# Designing an antibody Fv against a Mammaliicoccus helix-turn-helix transcriptional regulator

The target, a helix-turn-helix transcriptional regulator from Mammaliicoccus: MICLKDPKQFREIIYKKGLSNSGLSKKANVSAATIHNLTREMSFITPITAKKICDALDLDFDVIFRIIENDTTKKSTLA

The starting Fv, with each chain numbered sequentially: VH: QVQLQQSGAELMKPGASVKISCKATGYTFTDDLTAWVKQRPGHGLEWIGEILPATGKTNYNEKFKGKATFTADTSSNTAYMQLSSLTSEDSAVYYCARRSLDEGLLDYWGQGTTLTVSS VL: DIQMTQTTSSLSASLGDRVTISCRASQDIDDVLNWYQQKPDGTVKLLIYYAENLQSGVPSRFSGSGSGTDYSLTISNLEQEDIATYFCQQEDPSSSTFGGGTKLEIK

Predicted starting complex, target first:
């Protein structure tokens, strides 16, 4: 699964490109709910969605996103 | 079918701790957040917070920091919420819910777990 | 915190009626507003997301509308199975807040 590297950076990029959340939604062909969720403090997207957003913004993946690996060996507690 | 099955009703004394479980089936438990919600009569619904099972990362509502602790066991596809230092204010029905990838929707909810705290 | 207000706590209507349930946010929430149905047995379902989008499997007699601070859930052609409590919810980046609920009863 995929998350933003820096939600603040992402919001600044969208703003500087003159895009609203609805504008990015239309340009990327991604639901407005997804664009909003992406700006939440803790949010995750699929690879397909990440590609659509990168293509719409004309950015490489590693500029704005990172991949989250399953890290089950580092959990703080188990039941 | 997406399903969240919660542990049964709990009757607890003030000052104790309780752990409520939420077992996920029908979806990839590690990929979606598990959220927790409190429902008390007269107080509506309150979002407690959520956990990403894949990493154990959590986000808590400020009101519940110090009260609630989330964990997840990816080998059993089960999320847990522990409530500490119980008072009568903690008497409520507690729900778990899945927050989906992409849209971030609380689209499937557990059946609820009733907690009663009485002296 | 953003407060969500459902001023009508209880509502009675007849089968076949059109019912509108209101929800007001303490500030502009940019359509990030969901509606939930809680049946008397406690079962909770998502009905509407992002103000107006119908969740999969939800009957088309349910619809959402509104913008800014004022939002509504409309149930057309009310059916017996619509006996429930309806909650609105906003999502903000660090928390989420629910309205107090509107209990719908059928006369």
């Amino acid at each position: 699964m995929i998350c933003l590297k820096d939600p603040k950076q992402f919001r600044e990029i969208i703003y500087k490109k003159g895009l609203s959340n609805s504008g990015l939604s239309k340009k990327a062909n991604v639901s407005a709910a997804t664009i909003h969720n992406l700006t939440r403090e803790m949010s995750f997207i699929t690879p397909i969605t990440a590609k659509k957003i990168c293509d719409a913004l004309d950015l490489d993946f590693d500029v704005i996103f990172r991949i989250i690996e399953n890290d089950t060996t580092k959990k703080s507690t188990l039941a | 079918q997406v399903q969240l099955q919660q542990s049964g009703a709990e009757l607890m004394k003030p000052g104790a701790s309780v752990k409520i479980s939420c077992k996920a089936t029908g979806y990839t438990f590690t990929d979606d957040l598990t959220a927790w919600v409190k429902q008390r009569p007269g107080h509506g619904l309150e979002w407690i917070g959520e956990i990403l099972p894949a990493t154990g990362k959590t986000n808590y509502n400020e009101k519940f920091k110090g009260k609630a602790t989330f964990t997840a066991d990816t080998s059993s596809n089960t999320a847990y919420m522990q409530l500490s230092s119980l008072t009568s204010e903690d008497s409520a029905v507690y729900y778990c819910a899945r927050r989906s990838l992409d849209e971030g929707l609380l689209d499937y909810w557990g059946q609820g777990t009733t907690l009663t705290v009485s002296s | 915190d953003i407060q969500m207000t459902q001023t009508t706590s209880s509502l009675s209507a007849s089968l076949g009626d059109r019912v509108t349930i209101s929800c007001r946010a303490s500030q502009d929430i940019d359509d990030v507003l969901n509606w939930y149905q809680q049946k008397p047995d406690g079962t909770v379902k998502l009905l509407i997301y992002y103000a107006e989008n119908l969740q999969s499997g939800v009957p088309s007699r349910f619809s959402g509308s509104g913008s800014g601070t004022d939002y509504s859930l409309t149930i057309s052609n009310l059916e017996q199975e619509d006996i429930a409590t309806y909650f609105c919810q906003q999502e903000d980046p660090s928390s989420s807040t629910f309205g107090g609920g509107t209990k719908l009863e059928i006369k």

Every structure and outcome described here is computed, not measured.

## Mutant 1: heavy-chain L52A + T55I

In CDR-H2, L52 rests against target M1 and F44, while T55 only grazes target I68 and E69. What happens when the first shrinks and the second becomes hydrophobic?

Result: The mutant ranks higher and becomes the incumbent, so both substitutions carry forward. A52 makes only faint contact, but I55 settles against target F44, I68 and E69. Isoleucine plausibly suits the nonpolar F44 and I68 better than threonine, though neither substitution is tested alone.

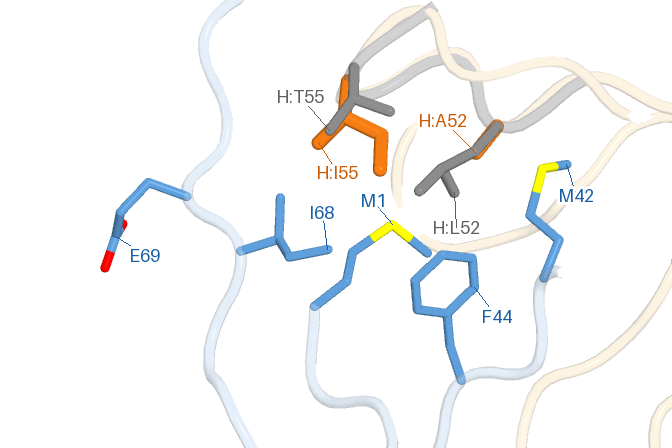
Heavy-chain L52A + T55I near target M1, M42, F44, I68 and E69, with old side chains gray, new ones orange and target residues blue. The close-ups each come from a single predicted structure, whose polar contacts are dashed; some don't hold up in repeat predictions, and the text doesn't count them.

## Mutant 2: heavy-chain R99Y + D102E

In CDR-H3, R99 lies against the like-charged target R40. D102 nestles among target T34, I45, T46 and T49, hydrogen-bonding through its side chain to T46 and T49 and through its backbone to N37 and F44. How do tyrosine and a longer acid fare?

Result: The modelled interaction gets much weaker. The pose shifts, and although Y99 hydrogen-bonds to target N37 and R40, E102 merely brushes target A33. Losing the aspartate's network probably outweighs any relief of charge repulsion.

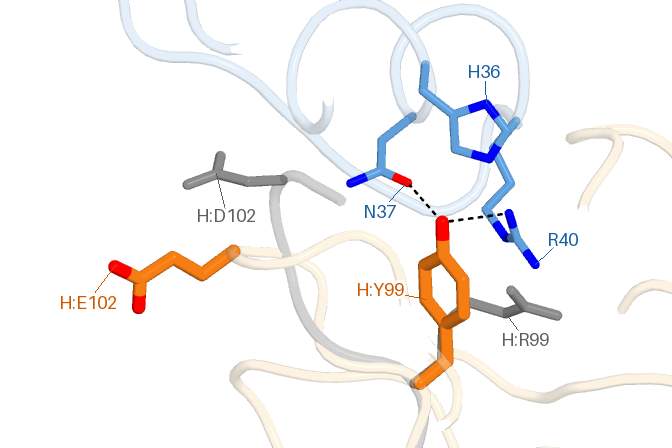
Heavy-chain R99Y + D102E near target H36, N37 and R40, with the old binder laid onto the new pose.

## Mutant 3: heavy-chain T34I + light-chain P93S

Heavy-chain T34 has no lasting target contact, and light-chain P93, in CDR-L3, skims target T39, R40 and E41. Does replacing them matter?

Result: The ranking is about the same, and the incumbent stays. I34 remains out of contact, while S93 forms a backbone hydrogen bond with target E41 that brings no evident advantage.

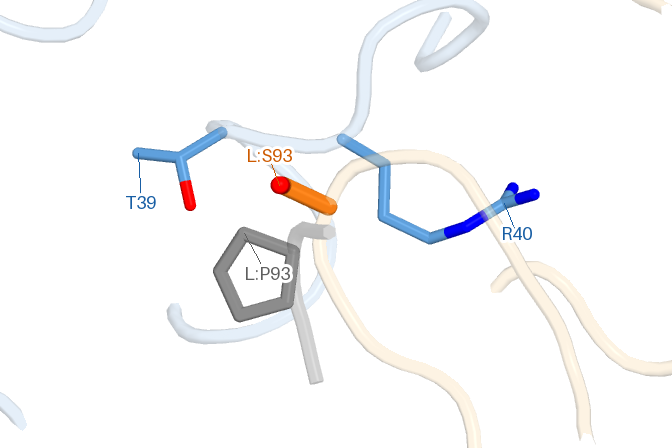
Light-chain P93S beside target T39 and R40.

## Mutant 4: heavy-chain I55S + K57E

I55 lies on target F44, I68 and E69, and its CDR-H2 neighbour K57 grazes target M42. What do a small polar residue and a charge reversal do here?

Result: This mutant ranks far lower. The pose moves, S55 hardly reaches target I68, and E57 makes only glancing contacts. Lost hydrophobic packing is a likely cause, but the reversed charge may contribute.

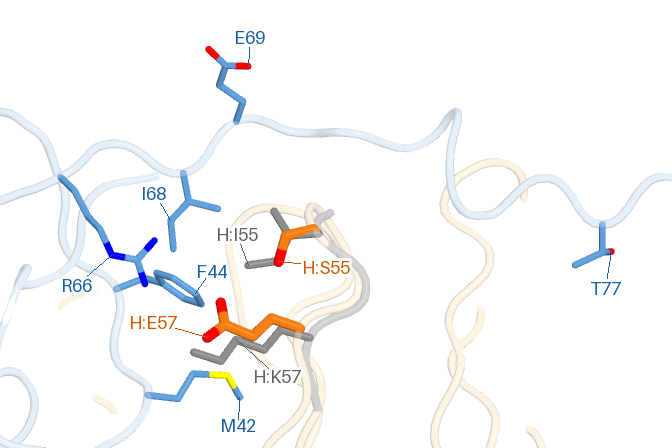
Heavy-chain I55S + K57E near target M42, F44, R66, I68 and E69.

## Mutant 5: heavy-chain L33F + G104E

L33, in CDR-H1, sits against target M42 and F44, while G104, in CDR-H3, lightly touches target N37 and R40. What follows from enlarging both?

Result: The mutant is far inferior by the score. The prediction finds no reliable binding arrangement, so new contacts cannot be read. Crowding at either site is possible.

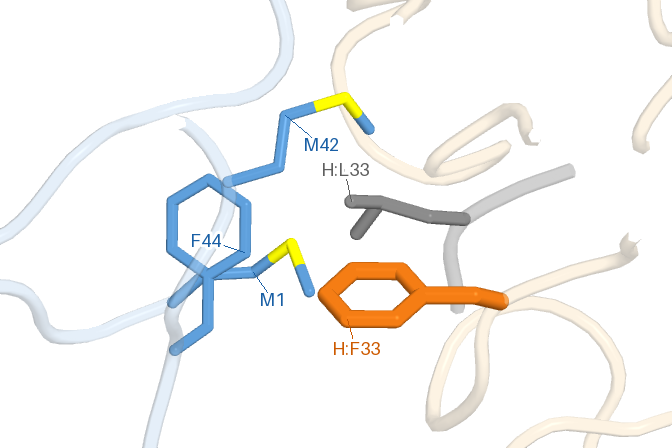
Heavy-chain L33F with target M1, M42 and F44.

## Mutant 6: heavy-chain G104L + light-chain Y50R

Heavy-chain G104 lies near target N37 and R40. Light-chain Y50, in CDR-L2, covers the helical target residues A32, A33 and H36 and hydrogen-bonds to H36. Can leucine and arginine take their places?

Result: The ranking falls steeply, and the binder's placement becomes uncertain. Leucine may disturb a loop that relies on glycine, or arginine may cover the alanines less well than a flat ring.

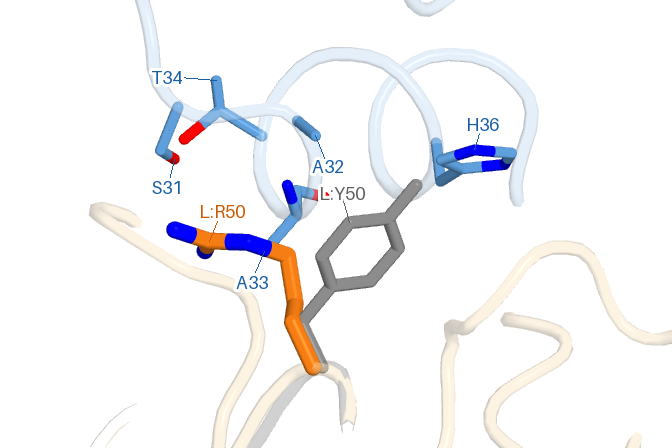
Light-chain Y50R near target A32, A33 and H36, with the mutant laid onto the earlier design's pose.

## Mutant 7: heavy-chain A54S + light-chain D30A

Heavy-chain A54, in CDR-H2, contacts target M1. Light-chain D30, in CDR-L1, leans on target H36 and hydrogen-bonds to it. What comes of adding a hydroxyl and removing a carboxylate?

Result: The modelled interaction is essentially unchanged. S54 grazes target M1 and N70, and A30 gives up the bond to target H36, which therefore looks dispensable.

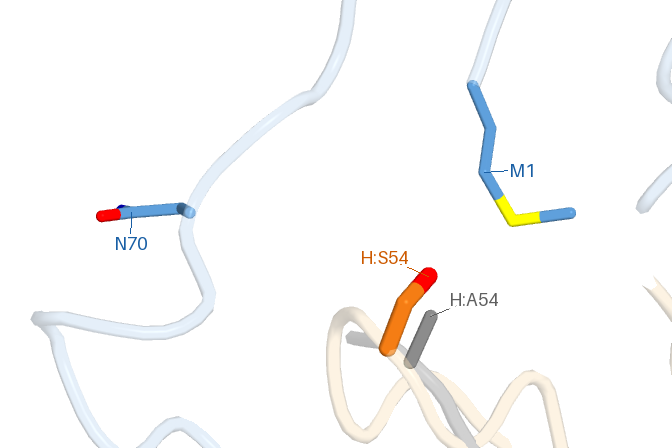
Heavy-chain A54S beside target M1 and N70.

## Mutant 8: heavy-chain I55K + D102G

I55 meets target F44, I68 and E69, while the D102 side chain bonds to target T46 and T49. How does the design respond to lysine and glycine?

Result: It ranks far below the incumbent. K55 keeps only its contact with target I68. G102 preserves the backbone bonds to target N37 and F44 but loses the aspartate's packing and side-chain bonds. Backbone bonds alone seem insufficient, although the lysine may share the blame.

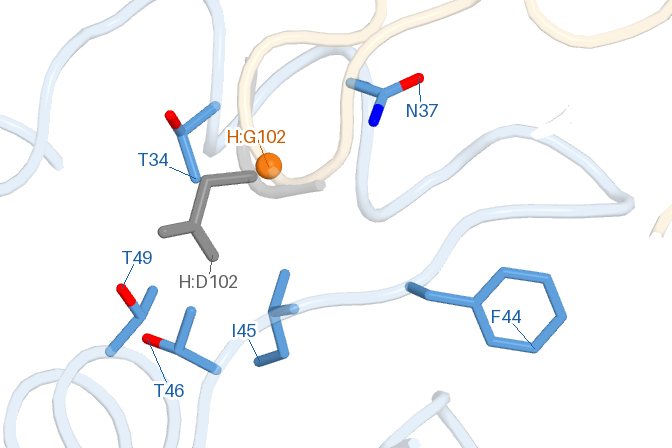
Heavy-chain D102G among target T34, N37, F44, I45, T46 and T49.

## Mutant 9: heavy-chain E50N + A54N

E50, in CDR-H2, forms a salt bridge with target R40 and touches target M42, while A54 contacts target M1. What does asparagine do at both sites?

Result: The two designs rank about level. The salt bridge disappears, and N54 still meets target M1. New contacts may compensate: heavy-chain N59 and R99 hydrogen-bond to target E41 and N37, respectively, and light-chain E91 moves against target R40.

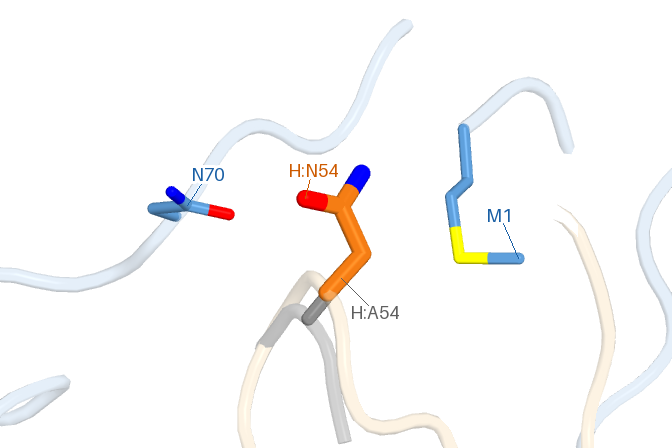
Heavy-chain A54N beside target M1 and N70.

## Mutant 10: heavy-chain D102P + light-chain Y50F

Heavy-chain D102 bonds to target N37, F44, T46 and T49, and light-chain Y50 bonds to target H36. Can nonpolar rings stand in for them?

Result: A much weaker interaction is modelled. Both new residues keep the old packing, but F50 loses its hydrogen bond and P102 retains only the one to target N37. Proline has neither a carboxylate nor a backbone NH, so filling the space is probably not enough.

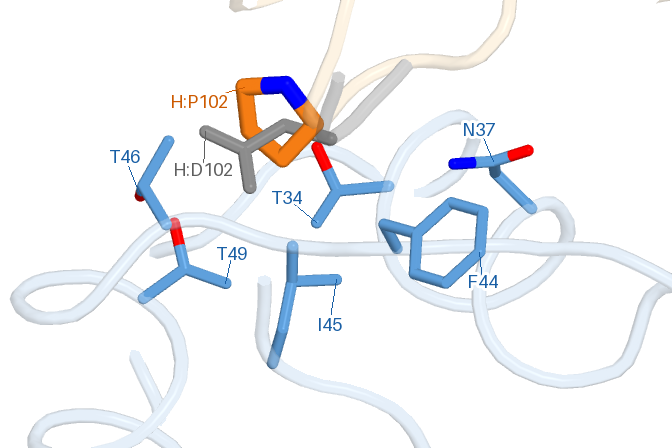
Heavy-chain D102P among target T34, N37, F44, I45, T46 and T49.

## Mutant 11: heavy-chain D102N + G104D

D102 points its carboxylate at target T46 and T49, and G104 skims target N37 and R40. What if the charge moves along CDR-H3?

Result: The mutant is greatly inferior by the score, and no trustworthy pose emerges. Asparagine has nearly the shape of aspartate but accepts hydrogen bonds less strongly. That difference cannot be separated from the loss of the glycine.

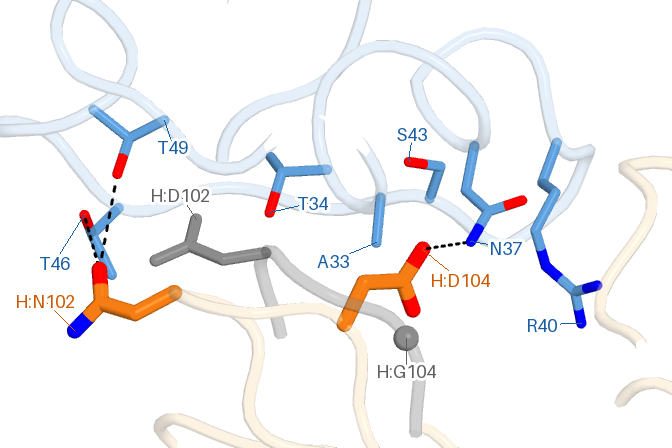
Heavy-chain D102N + G104D near target N37, R40, T46 and T49.

## Mutant 12: heavy-chain A54S + G104Q

A54 touches target M1, and G104 sits close to target N37 and R40. How do two uncharged polar side chains compare?

Result: The mutant ranks lower. Q104 lies against target N37 and S43 and bonds to the backbone of target F44, but heavy-chain D102 loses its backbone bond to target N37. Since A54S appears neutral in mutant 7, glutamine is the likelier cause, perhaps by displacing the loop.

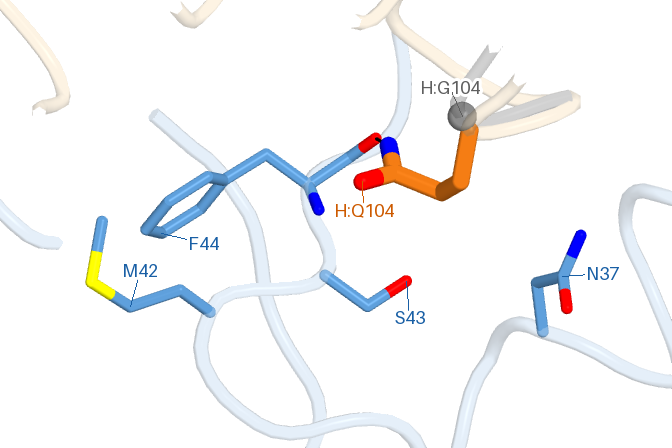
Heavy-chain G104Q near target N37, M42, S43 and F44.

## Mutant 13: heavy-chain G56N + N59Y

In CDR-H2, G56 has no persistent target contact, while N59 rests on target E41 and M42. Does extra bulk make a difference?

Result: The ranking hardly moves. N56 just reaches target N70 and T72, and Y59 covers the same residues as the asparagine, suggesting that the ring finds little new surface.

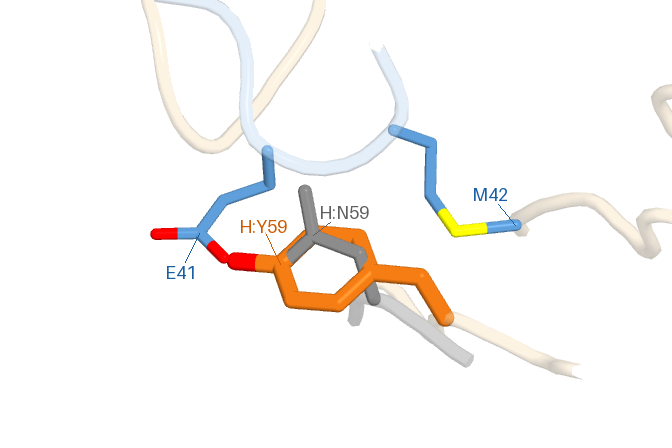
Heavy-chain N59Y beside target E41 and M42.

## Mutant 14: heavy-chain E50S + light-chain P93T

Heavy-chain E50 pairs with target R40 and touches M42, and light-chain P93 brushes target T39, R40 and E41. What happens with small hydroxyl-bearing residues?

Result: Mutant and incumbent are comparable by the score. The salt bridge goes, T93 makes a backbone bond with target E41, and light-chain E91 and D92 engage target R40. As in mutant 9, the bridge appears replaceable.

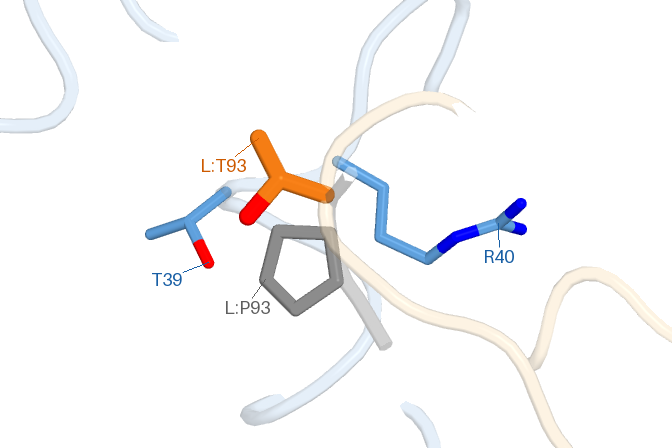
Light-chain P93T beside target T39 and R40.

## Mutant 15: heavy-chain D31A + light-chain Y49F

Heavy-chain D31, in CDR-H1, grazes target M1, and the light-chain framework residue Y49 grazes target A33. Do their polar groups count?

Result: The modelled interaction holds steady. A31 and F49 keep the same faint contacts, so the carboxylate and hydroxyl probably contribute little.

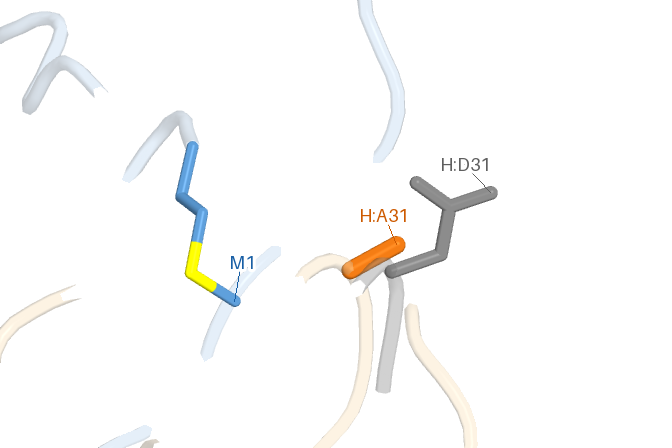
Heavy-chain D31A beside target M1.

## Mutant 16: heavy-chain I51W + D102Q

I51, in CDR-H2, scarcely meets target M42, while D102 fits among target T34, I45, T46 and T49. What is the effect of tryptophan and a longer, neutral amide?

Result: The mutant ranks much lower. W51 gains no contact. Q102 bonds to target T34, N37 and T49, but the bonds to target F44 and T46 are gone. Glutamine probably fits this site poorly, though tryptophan could also strain the heavy chain.

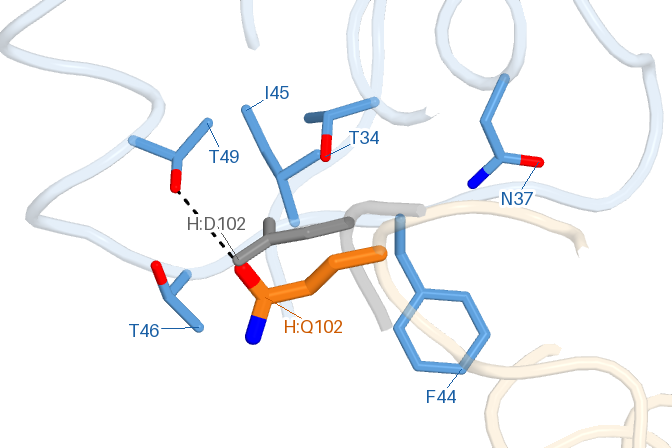
Heavy-chain D102Q among target T34, N37, F44, I45, T46 and T49.

## Mutant 17: heavy-chain D32Y + A54Y

D32, in CDR-H1, makes no sustained target contact, and A54 touches target M1. How does tyrosine fare at both positions?

Result: The modelled interaction gets stronger, and this mutant becomes the incumbent with both substitutions. Y54 stretches along target I68, E69, N70 and D71, hydrogen-bonding to the backbone of E69 and D71. Heavy-chain A52 also meets target F44 as heavy-chain I55 leaves it. The tyrosine's reach, which serine and asparagine lack, probably explains the gain, though an indirect effect of the non-contacting Y32 remains possible.

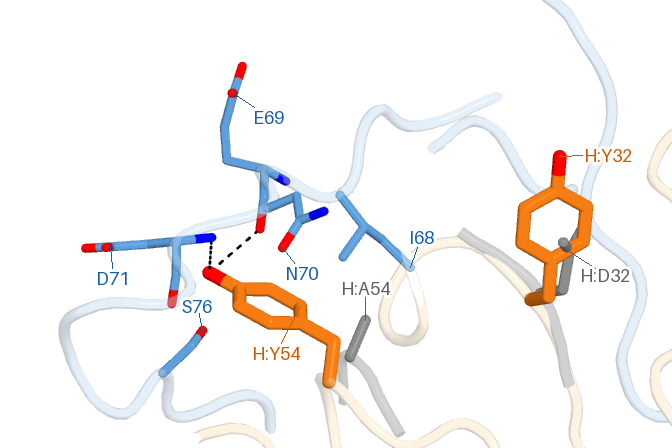
Heavy-chain D32Y + A54Y near target I68, E69, N70 and D71, with the old binder laid onto the new pose.

## What does this target want from a binder?

The best design overall is mutant 17, which carries heavy-chain D32Y + L52A + A54Y + T55I. It ranks far higher than the starting Fv, and its interface is predicted with confidence.

Its sequence: VH: QVQLQQSGAELMKPGASVKISCKATGYTFTDYLTAWVKQRPGHGLEWIGEIAPYIGKTNYNEKFKGKATFTADTSSNTAYMQLSSLTSEDSAVYYCARRSLDEGLLDYWGQGTTLTVSS VL: DIQMTQTTSSLSASLGDRVTISCRASQDIDDVLNWYQQKPDGTVKLLIYYAENLQSGVPSRFSGSGSGTDYSLTISNLEQEDIATYFCQQEDPSSSTFGGGTKLEIK

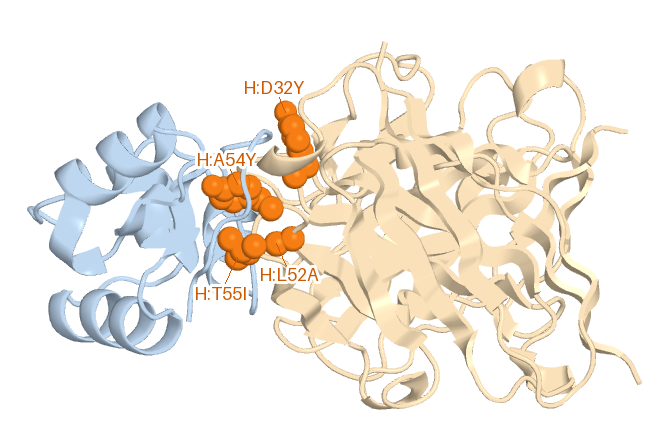
The whole final complex, with the target pale blue, the binder pale orange and side chains that differ from the start as orange spheres.

In CDR-H3, the predictions favor aspartate at heavy-chain 102, whose short carboxylate bonds to target T46 and T49 while its backbone holds target N37 and F44. Glycine is favored at heavy-chain 104. Every mutant that replaces either residue ranks lower, although each carries a second substitution.

They also favor nonpolar cover for target M42, F44 and I68, supplied by heavy-chain L33, A52, I55 and L101, and a tyrosine at heavy-chain 54 that reaches the backbone of target E69 and D71. Light-chain Y50 provides a flat ring over target A32 and A33 and appears worth keeping.

The heavy-chain E50 salt bridge and the side chains at heavy-chain 31 and 59 and light-chain 30, 49 and 93 seem tolerant of the changes tried. The predictions argue against lengthening, neutralizing or removing the carboxylate of heavy-chain D102, adding a side chain at heavy-chain 104, or putting a polar or charged residue in place of heavy-chain I55.